The target is a C40 family peptidase from Alicyclobacillaceae, or possibly one domain of it: MPSASWQTKYNAVLRVAKSKLGTPYIWGHNEDRGQKGFDCSNYTEYVYHHALGYKFSTSSQVQGKSVGWKVAKANMRPGDLLIFDNGKHVGIYIGNNEMIQEGGGAGKVAYMKLGKGYYWGKHLTAVKRMF

The starting design is a 77-residue minibinder: MTLNEALKAIGRDARDRGLRAVIEFPGDRGDRPEIRVWFMRDDDVVGPLTSSIRKDDPRDIARFERAARRLLRRLER

The site consists mainly of the target's loop residues Tyr25 and Trp27, a glycine-rich loop from Gly103 to Gly107, and an aromatic patch of Tyr118, Tyr119 and Trp120. The binder faces it with three strands. All structures and binding effects here are computed and would need testing at the bench.

The first variant is E24L/D28E/V45I. In the binder, Glu24 rests on target Tyr25, Asp28 grazes target Trp27, and Val45 lies against target Tyr119. Benchmarked against the working design, the variant ranks far lower for predicted binding. It has no reliable pose, so the cause is unclear, although leucine removes a polar group beside the glycine-rich loop.

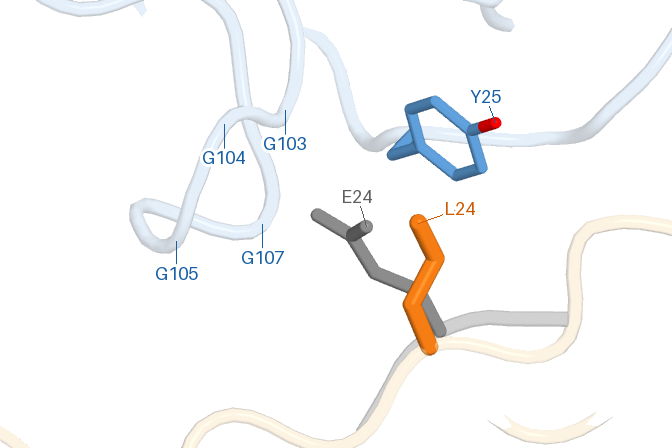
E24L, overlaid on the earlier pose near target Tyr25 and the glycine-rich loop, with the old side chain gray, the new one orange and the target blue. Dashes in these pictures mark polar contacts in a single prediction; the text follows the consensus of the predictions, so the two can differ.

In N4D/V22T, binder Asn4 is a helix residue with no steady target contact, while Val22, on strand 1, touches target Gly105. The computed result is tighter binding, and this becomes the working design. Thr22 hydrogen-bonds to the Gly105 backbone and touches Gly107, while binder Met40 gains target Met112. Asp4 makes no lasting contact, so the likelier contributor is threonine, which keeps valine's shape but adds a hydroxyl.

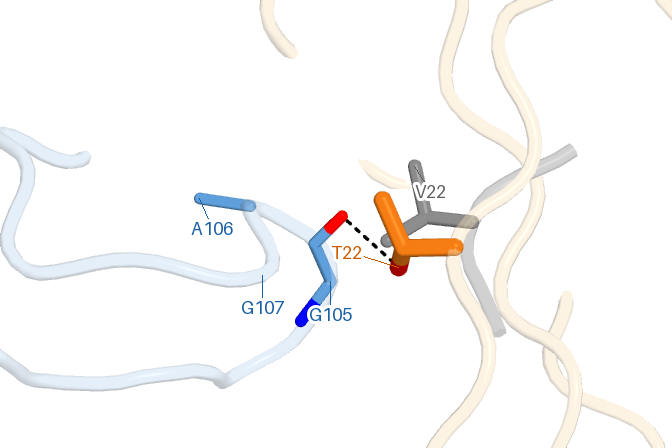
V22T beside target Gly105, Ala106 and Gly107.

E24F/P26W replaces binder Glu24, on target Tyr25, and Pro26, which now only brushes target Trp27. Predicted affinity sinks below that of the working design. Both new rings barely reach those residues, so their bulk apparently buys no useful stacking.

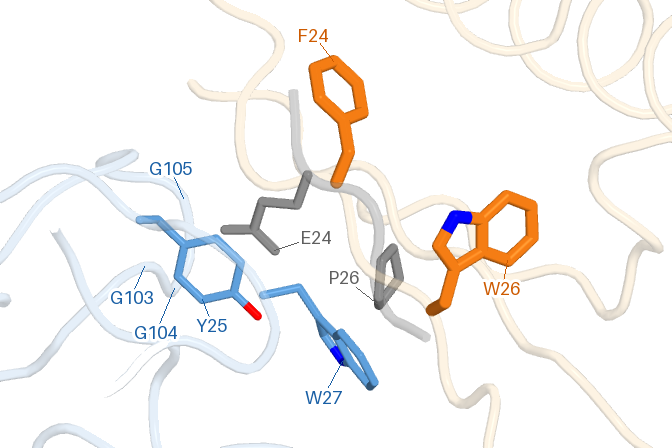
E24F/P26W near target Tyr25 and Trp27.

G27E/D44E/P48K alters binder Gly27, which skims target Trp27, and two strand 3 residues. Asp44 lies against target Tyr118 and hydrogen-bonds to the Tyr119 backbone, while Pro48 rests on Tyr119. If these changes are introduced, binding is expected to weaken. Glu27 stays marginal, Glu44 loses the backbone bond, and binder Met40 leaves target Met112. Lys48 hydrogen-bonds to Tyr119, perhaps a poor trade for proline's ring packing.

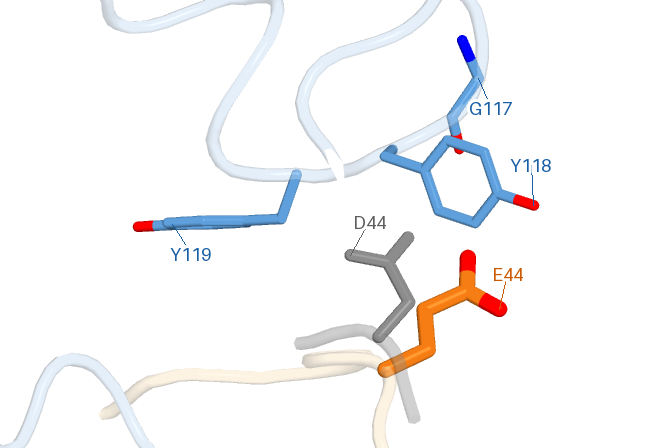
D44E beside target Tyr118 and Tyr119.

F25M/M40R exchanges binder Phe25, barely touching target Trp27, and Met40, which sits on target Gly105 and Met112. Checked in silico, it looks like a large downgrade. No dependable pose emerges, though a charged arginine may be ill suited to methionine's nonpolar contacts.

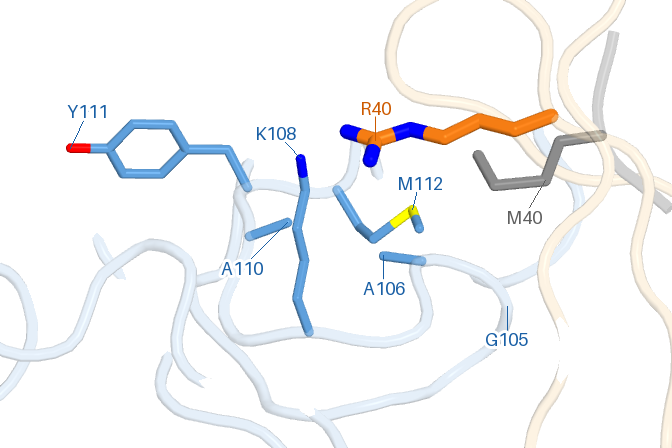
M40R near target Gly105 and Met112.

In F25I/W38Y/G47A, binder Phe25 grazes target Trp27 and Gly47 has no steady partner, while Trp38, on strand 2, covers target Gly104, Gly105, Tyr119 and Trp120. The variant ranks higher for predicted binding and becomes the working design. Tyr38 keeps all of these but Tyr119, Ile25 remains marginal, Ala47 finds no partner, and Met40 loses target Met112. Binder Glu24 now touches target Gly103 and hydrogen-bonds to the backbone of Gly105 and Gly107. The smaller ring may let the loop settle against it, although no change is tested alone.

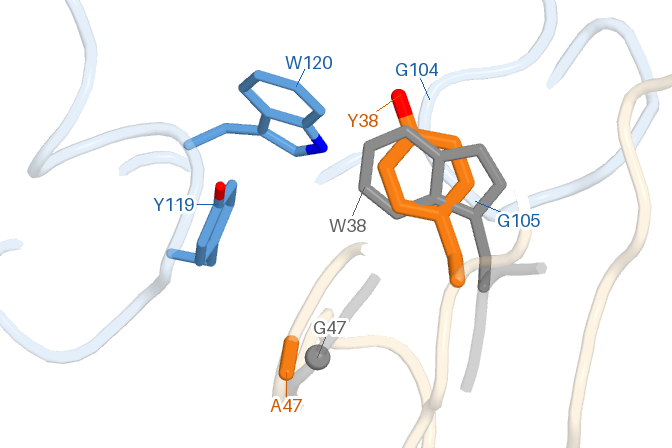
W38Y/G47A with target Gly104, Gly105, Tyr119 and Trp120.

R17Y/D28Q/D44E changes binder Arg17 and Asp28, neither in steady contact, and Asp44, on target Tyr118 and Tyr119. The calculation gives weaker binding. Gln28 reaches target Trp27, but Glu44 loses the Tyr119 bond. Binder Thr22 also packs less against target Gly105, and Glu24 releases Gly107, so a looser hold on the loop may be responsible.

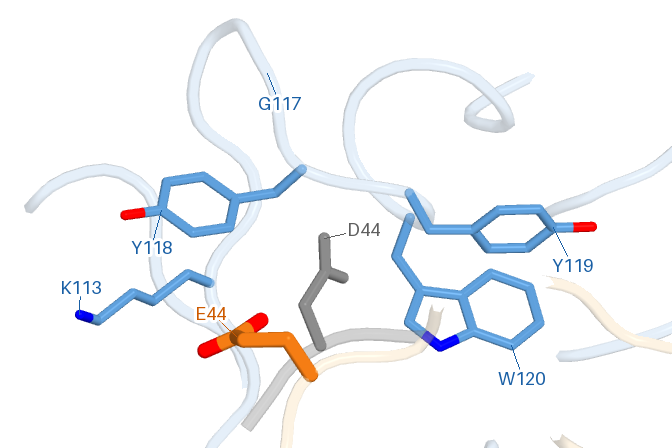
D44E near target Lys113, Tyr118 and Tyr119.

P48A/T50D replaces binder Pro48, on target Tyr119, and Thr50, which has no steady contact. The variant's modelled affinity falls below that of the working design. Ala48 still touches Tyr119, and salt bridges join binder Asp50 to target Lys88 and binder Arg36 to target Asp85. Asp44, however, loses its Tyr119 bond. Exposed charge pairs compete with water and may not repay that loss.

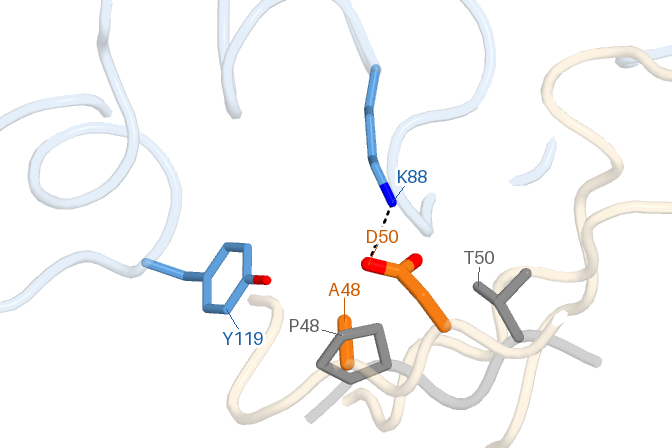
P48A/T50D with target Lys88 and Tyr119.

D28Q/D44E again changes the binder's unengaged Asp28 and its Asp44, bonded to target Tyr119, this time keeping Arg17. With this pair, binding is predicted to weaken sharply. Gln28 finds no steady partner, Glu44 keeps only target Tyr118, and Glu24 loses target Gly107. The contacts do not explain why the drop is so much larger without R17Y.

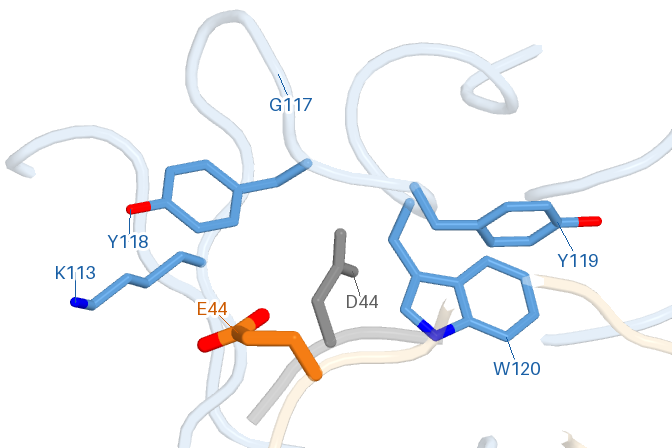
D44E beside target Tyr118, Tyr119 and Trp120.

Y38F/D44E removes the hydroxyl of binder Tyr38, which lies on target Gly104, Gly105 and Trp120, and lengthens Asp44 at target Tyr118 and Tyr119. In silico, this looks like a major downgrade. Phe38 keeps the same partners, but Glu44 lacks the backbone bond, and packing is lost between binder Thr22 and target Gly105 and between binder Val45 and target Trp120. The hydroxyl may help seat the sheet, but its effect is not isolated.

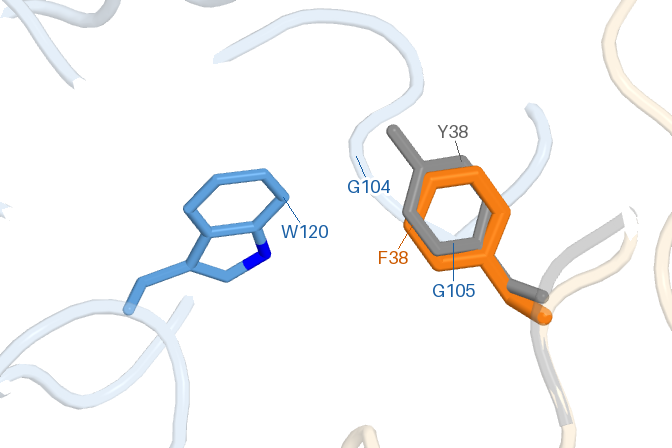
Y38F against target Gly104, Gly105 and Trp120.

T22K/Y38W replaces binder Thr22, hydrogen-bonded to target Gly105, and Tyr38, on the same loop and Trp120. Against the working design, it ranks far lower for predicted binding. Trp38 retains tyrosine's contacts, but Lys22 only skims the loop, and binder Glu24 loses target Tyr25, Gly103 and its bond to Gly104. The larger side chains plausibly disturb the close fit around Glu24.

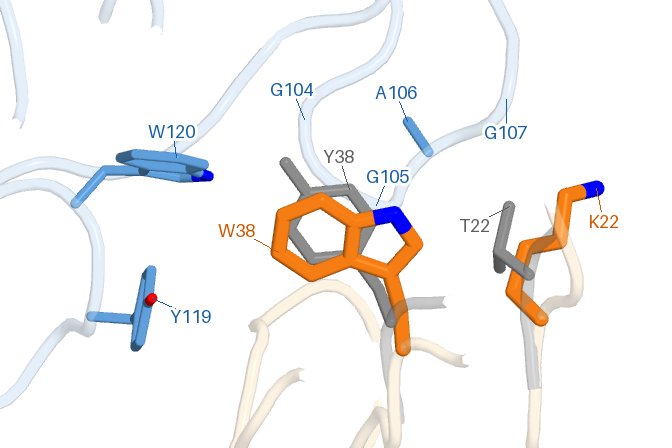
T22K/Y38W around target Gly104 to Gly107 and Trp120.

E24D/D28S changes the binder's unengaged Asp28 and shortens Glu24, which touches target Tyr25 and Gly103 and hydrogen-bonds to the backbone of Gly104, Gly105 and Gly107. Computed binding is weaker. Asp24 keeps only Tyr25 and the Gly104 bond, while Ser28 grazes target Trp27. Aspartate has the same charge but seems too short to span the loop.

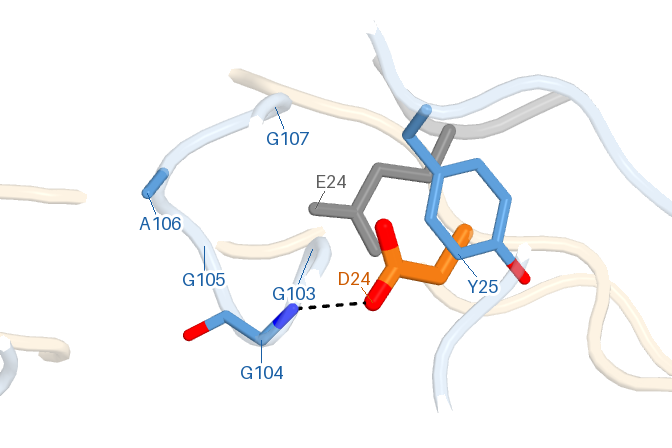
E24D with target Tyr25 and Gly103 to Gly107.

E24I/D28W puts hydrophobic residues in place of the binder's loop-bound Glu24 and unengaged Asp28. Affinity is predicted to sink below that of the working design. Ile24 touches target Tyr25 and Gly103, and Trp28 meets target Trp27. Isoleucine's side chain cannot hydrogen-bond to the loop, and the added packing apparently does not compensate.

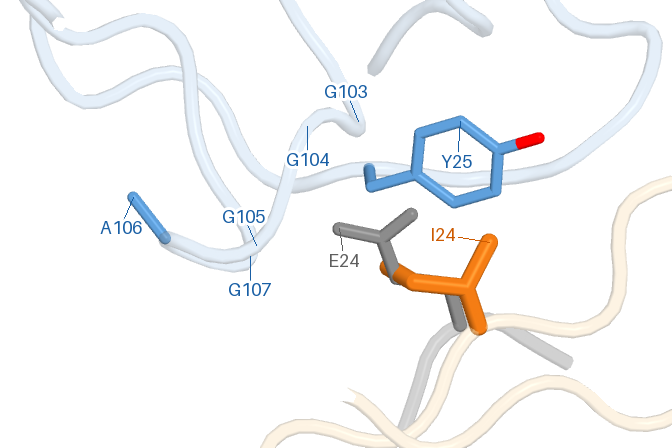
E24I with target Tyr25 and Gly103 to Gly107.

G27S/D28Q/T50D alters binder Gly27, which brushes target Trp27, and Asp28 and Thr50, which lack steady partners. If it is introduced, binding is expected to weaken. None of the new residues makes a firm contact. Binder Ile25 gains a backbone hydrogen bond to target Trp27, but Glu24 loses its bond to target Gly107, possibly the costlier event.

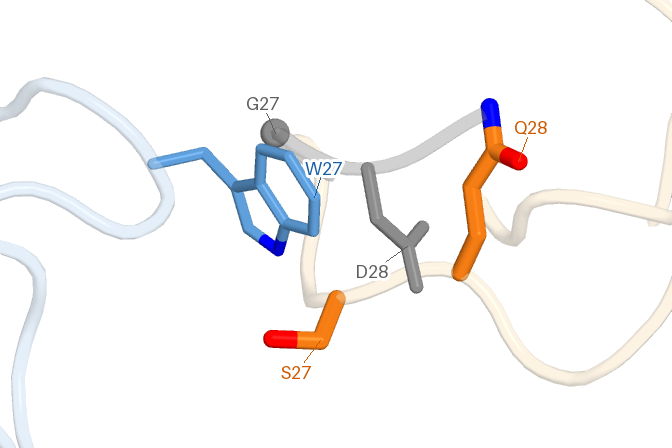
G27S/D28Q near target Trp27, with the old binder overlaid on the new pose.

P26Y/D44L/V45E replaces binder Pro26, now resting on target Trp27, Asp44, on target Tyr118 and Tyr119, and Val45, on Tyr119 and Trp120. Checked computationally, it looks like a severe downgrade, with no trustworthy pose. One possible reason is that it reverses the chemistry of strand 3, removing a polar group at 44 and pressing a charge against aromatic rings at 45.

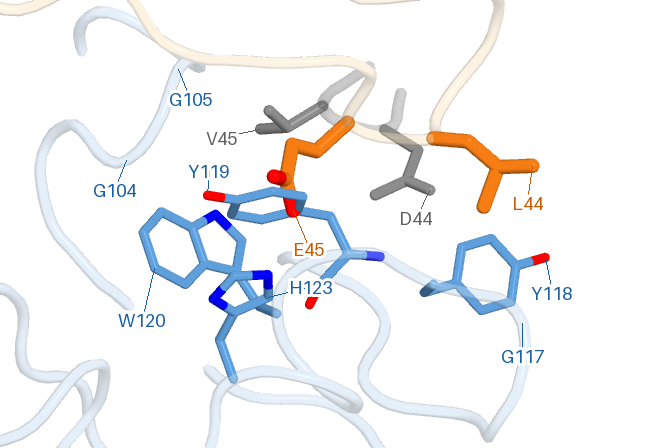
D44L/V45E overlaid on the earlier pose near target Tyr118, Tyr119 and Trp120.

T22N/D44G changes binder Thr22, which both touches and hydrogen-bonds to target Gly105, and Asp44, at target Tyr118 and Tyr119. It ranks far below the working design for predicted binding. Asn22 keeps the bond without the packing, Gly44 barely meets the target, and binder Tyr38 loses target Trp120. Binder Met40 gains target Met112, and binder Asp42 and Asp43 engage target Lys113, suggesting an unhelpful shift away from the aromatic patch.

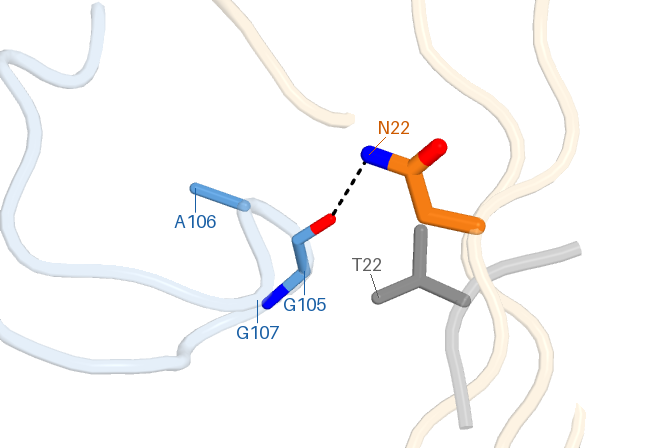
T22N beside target Gly105, Ala106 and Gly107.

P26L/D44E replaces binder Pro26, on target Trp27, and Asp44, on target Tyr118 and bonded to Tyr119. The computed result is tighter binding, and the variant becomes the working design. Glu44 again keeps only Tyr118. Leu26 forms a backbone hydrogen bond to Trp27, binder Ile25 packs on Trp27 and forms a backbone bond to target Tyr25, and binder Glu34 makes a salt bridge with target Lys88. Since every earlier variant containing D44E fares worse, P26L is the likelier source of the gain, perhaps because removing proline lets strand 1 align with the target backbone.

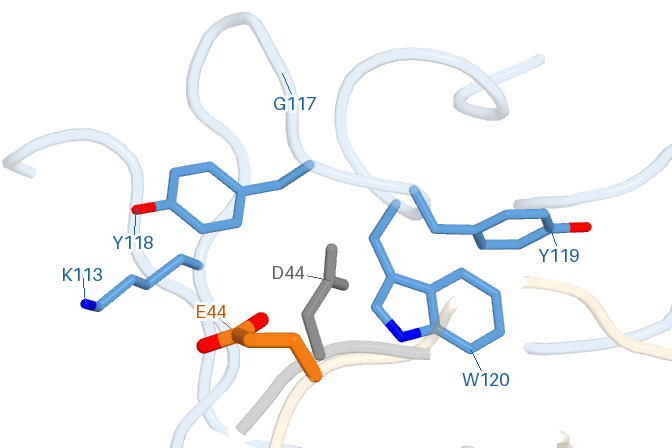
D44E with target Lys113 and Gly117 to Trp120.

The best design overall carries N4D/V22T/F25I/P26L/W38Y/D44E/G47A and is predicted to bind far better than the start, with a confidently modelled interface: MTLDEALKAIGRDARDRGLRATIEILGDRGDRPEIRVYFMRDDEVVAPLTSSIRKDDPRDIARFERAARRLLRRLER

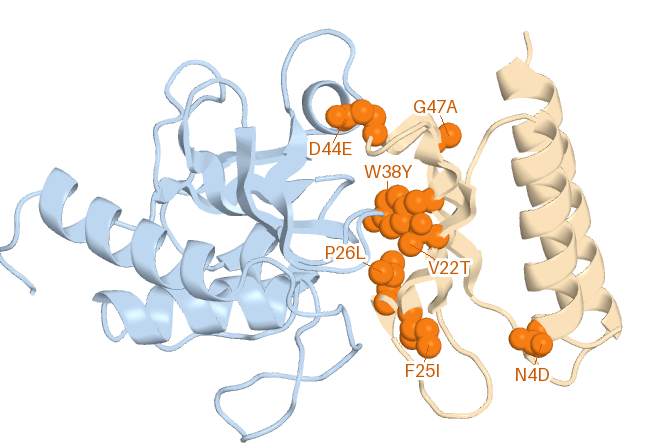
The whole complex, with the target pale blue, the binder pale orange and the side chains that differ from the start as orange spheres.

The predictions favor a binder that offers hydrogen bonds to the target's glycine-rich loop, through a compact threonine at 22 and a full-length glutamate at 24, with Tyr38 and Met40 packed alongside. They favor aliphatic residues at 25 and 26, whose backbone can pair with target Tyr25 and Trp27. On the aromatic patch they favor nonpolar Val45 and Pro48, with an acidic residue at 44 against target Tyr118, although glutamate there succeeds only alongside Leu26. Binder Glu34 and Arg36 add salt bridges to target Lys88 and Asp85.

The predictions disfavor shorter or hydrophobic residues at 24, longer ones at 22, aromatics at 26, and charges at 40 or 45, though each was tested only in combination. Extra contacts at 28 or 50 appear not to be worth a weaker hold on the glycine-rich loop or the aromatic patch.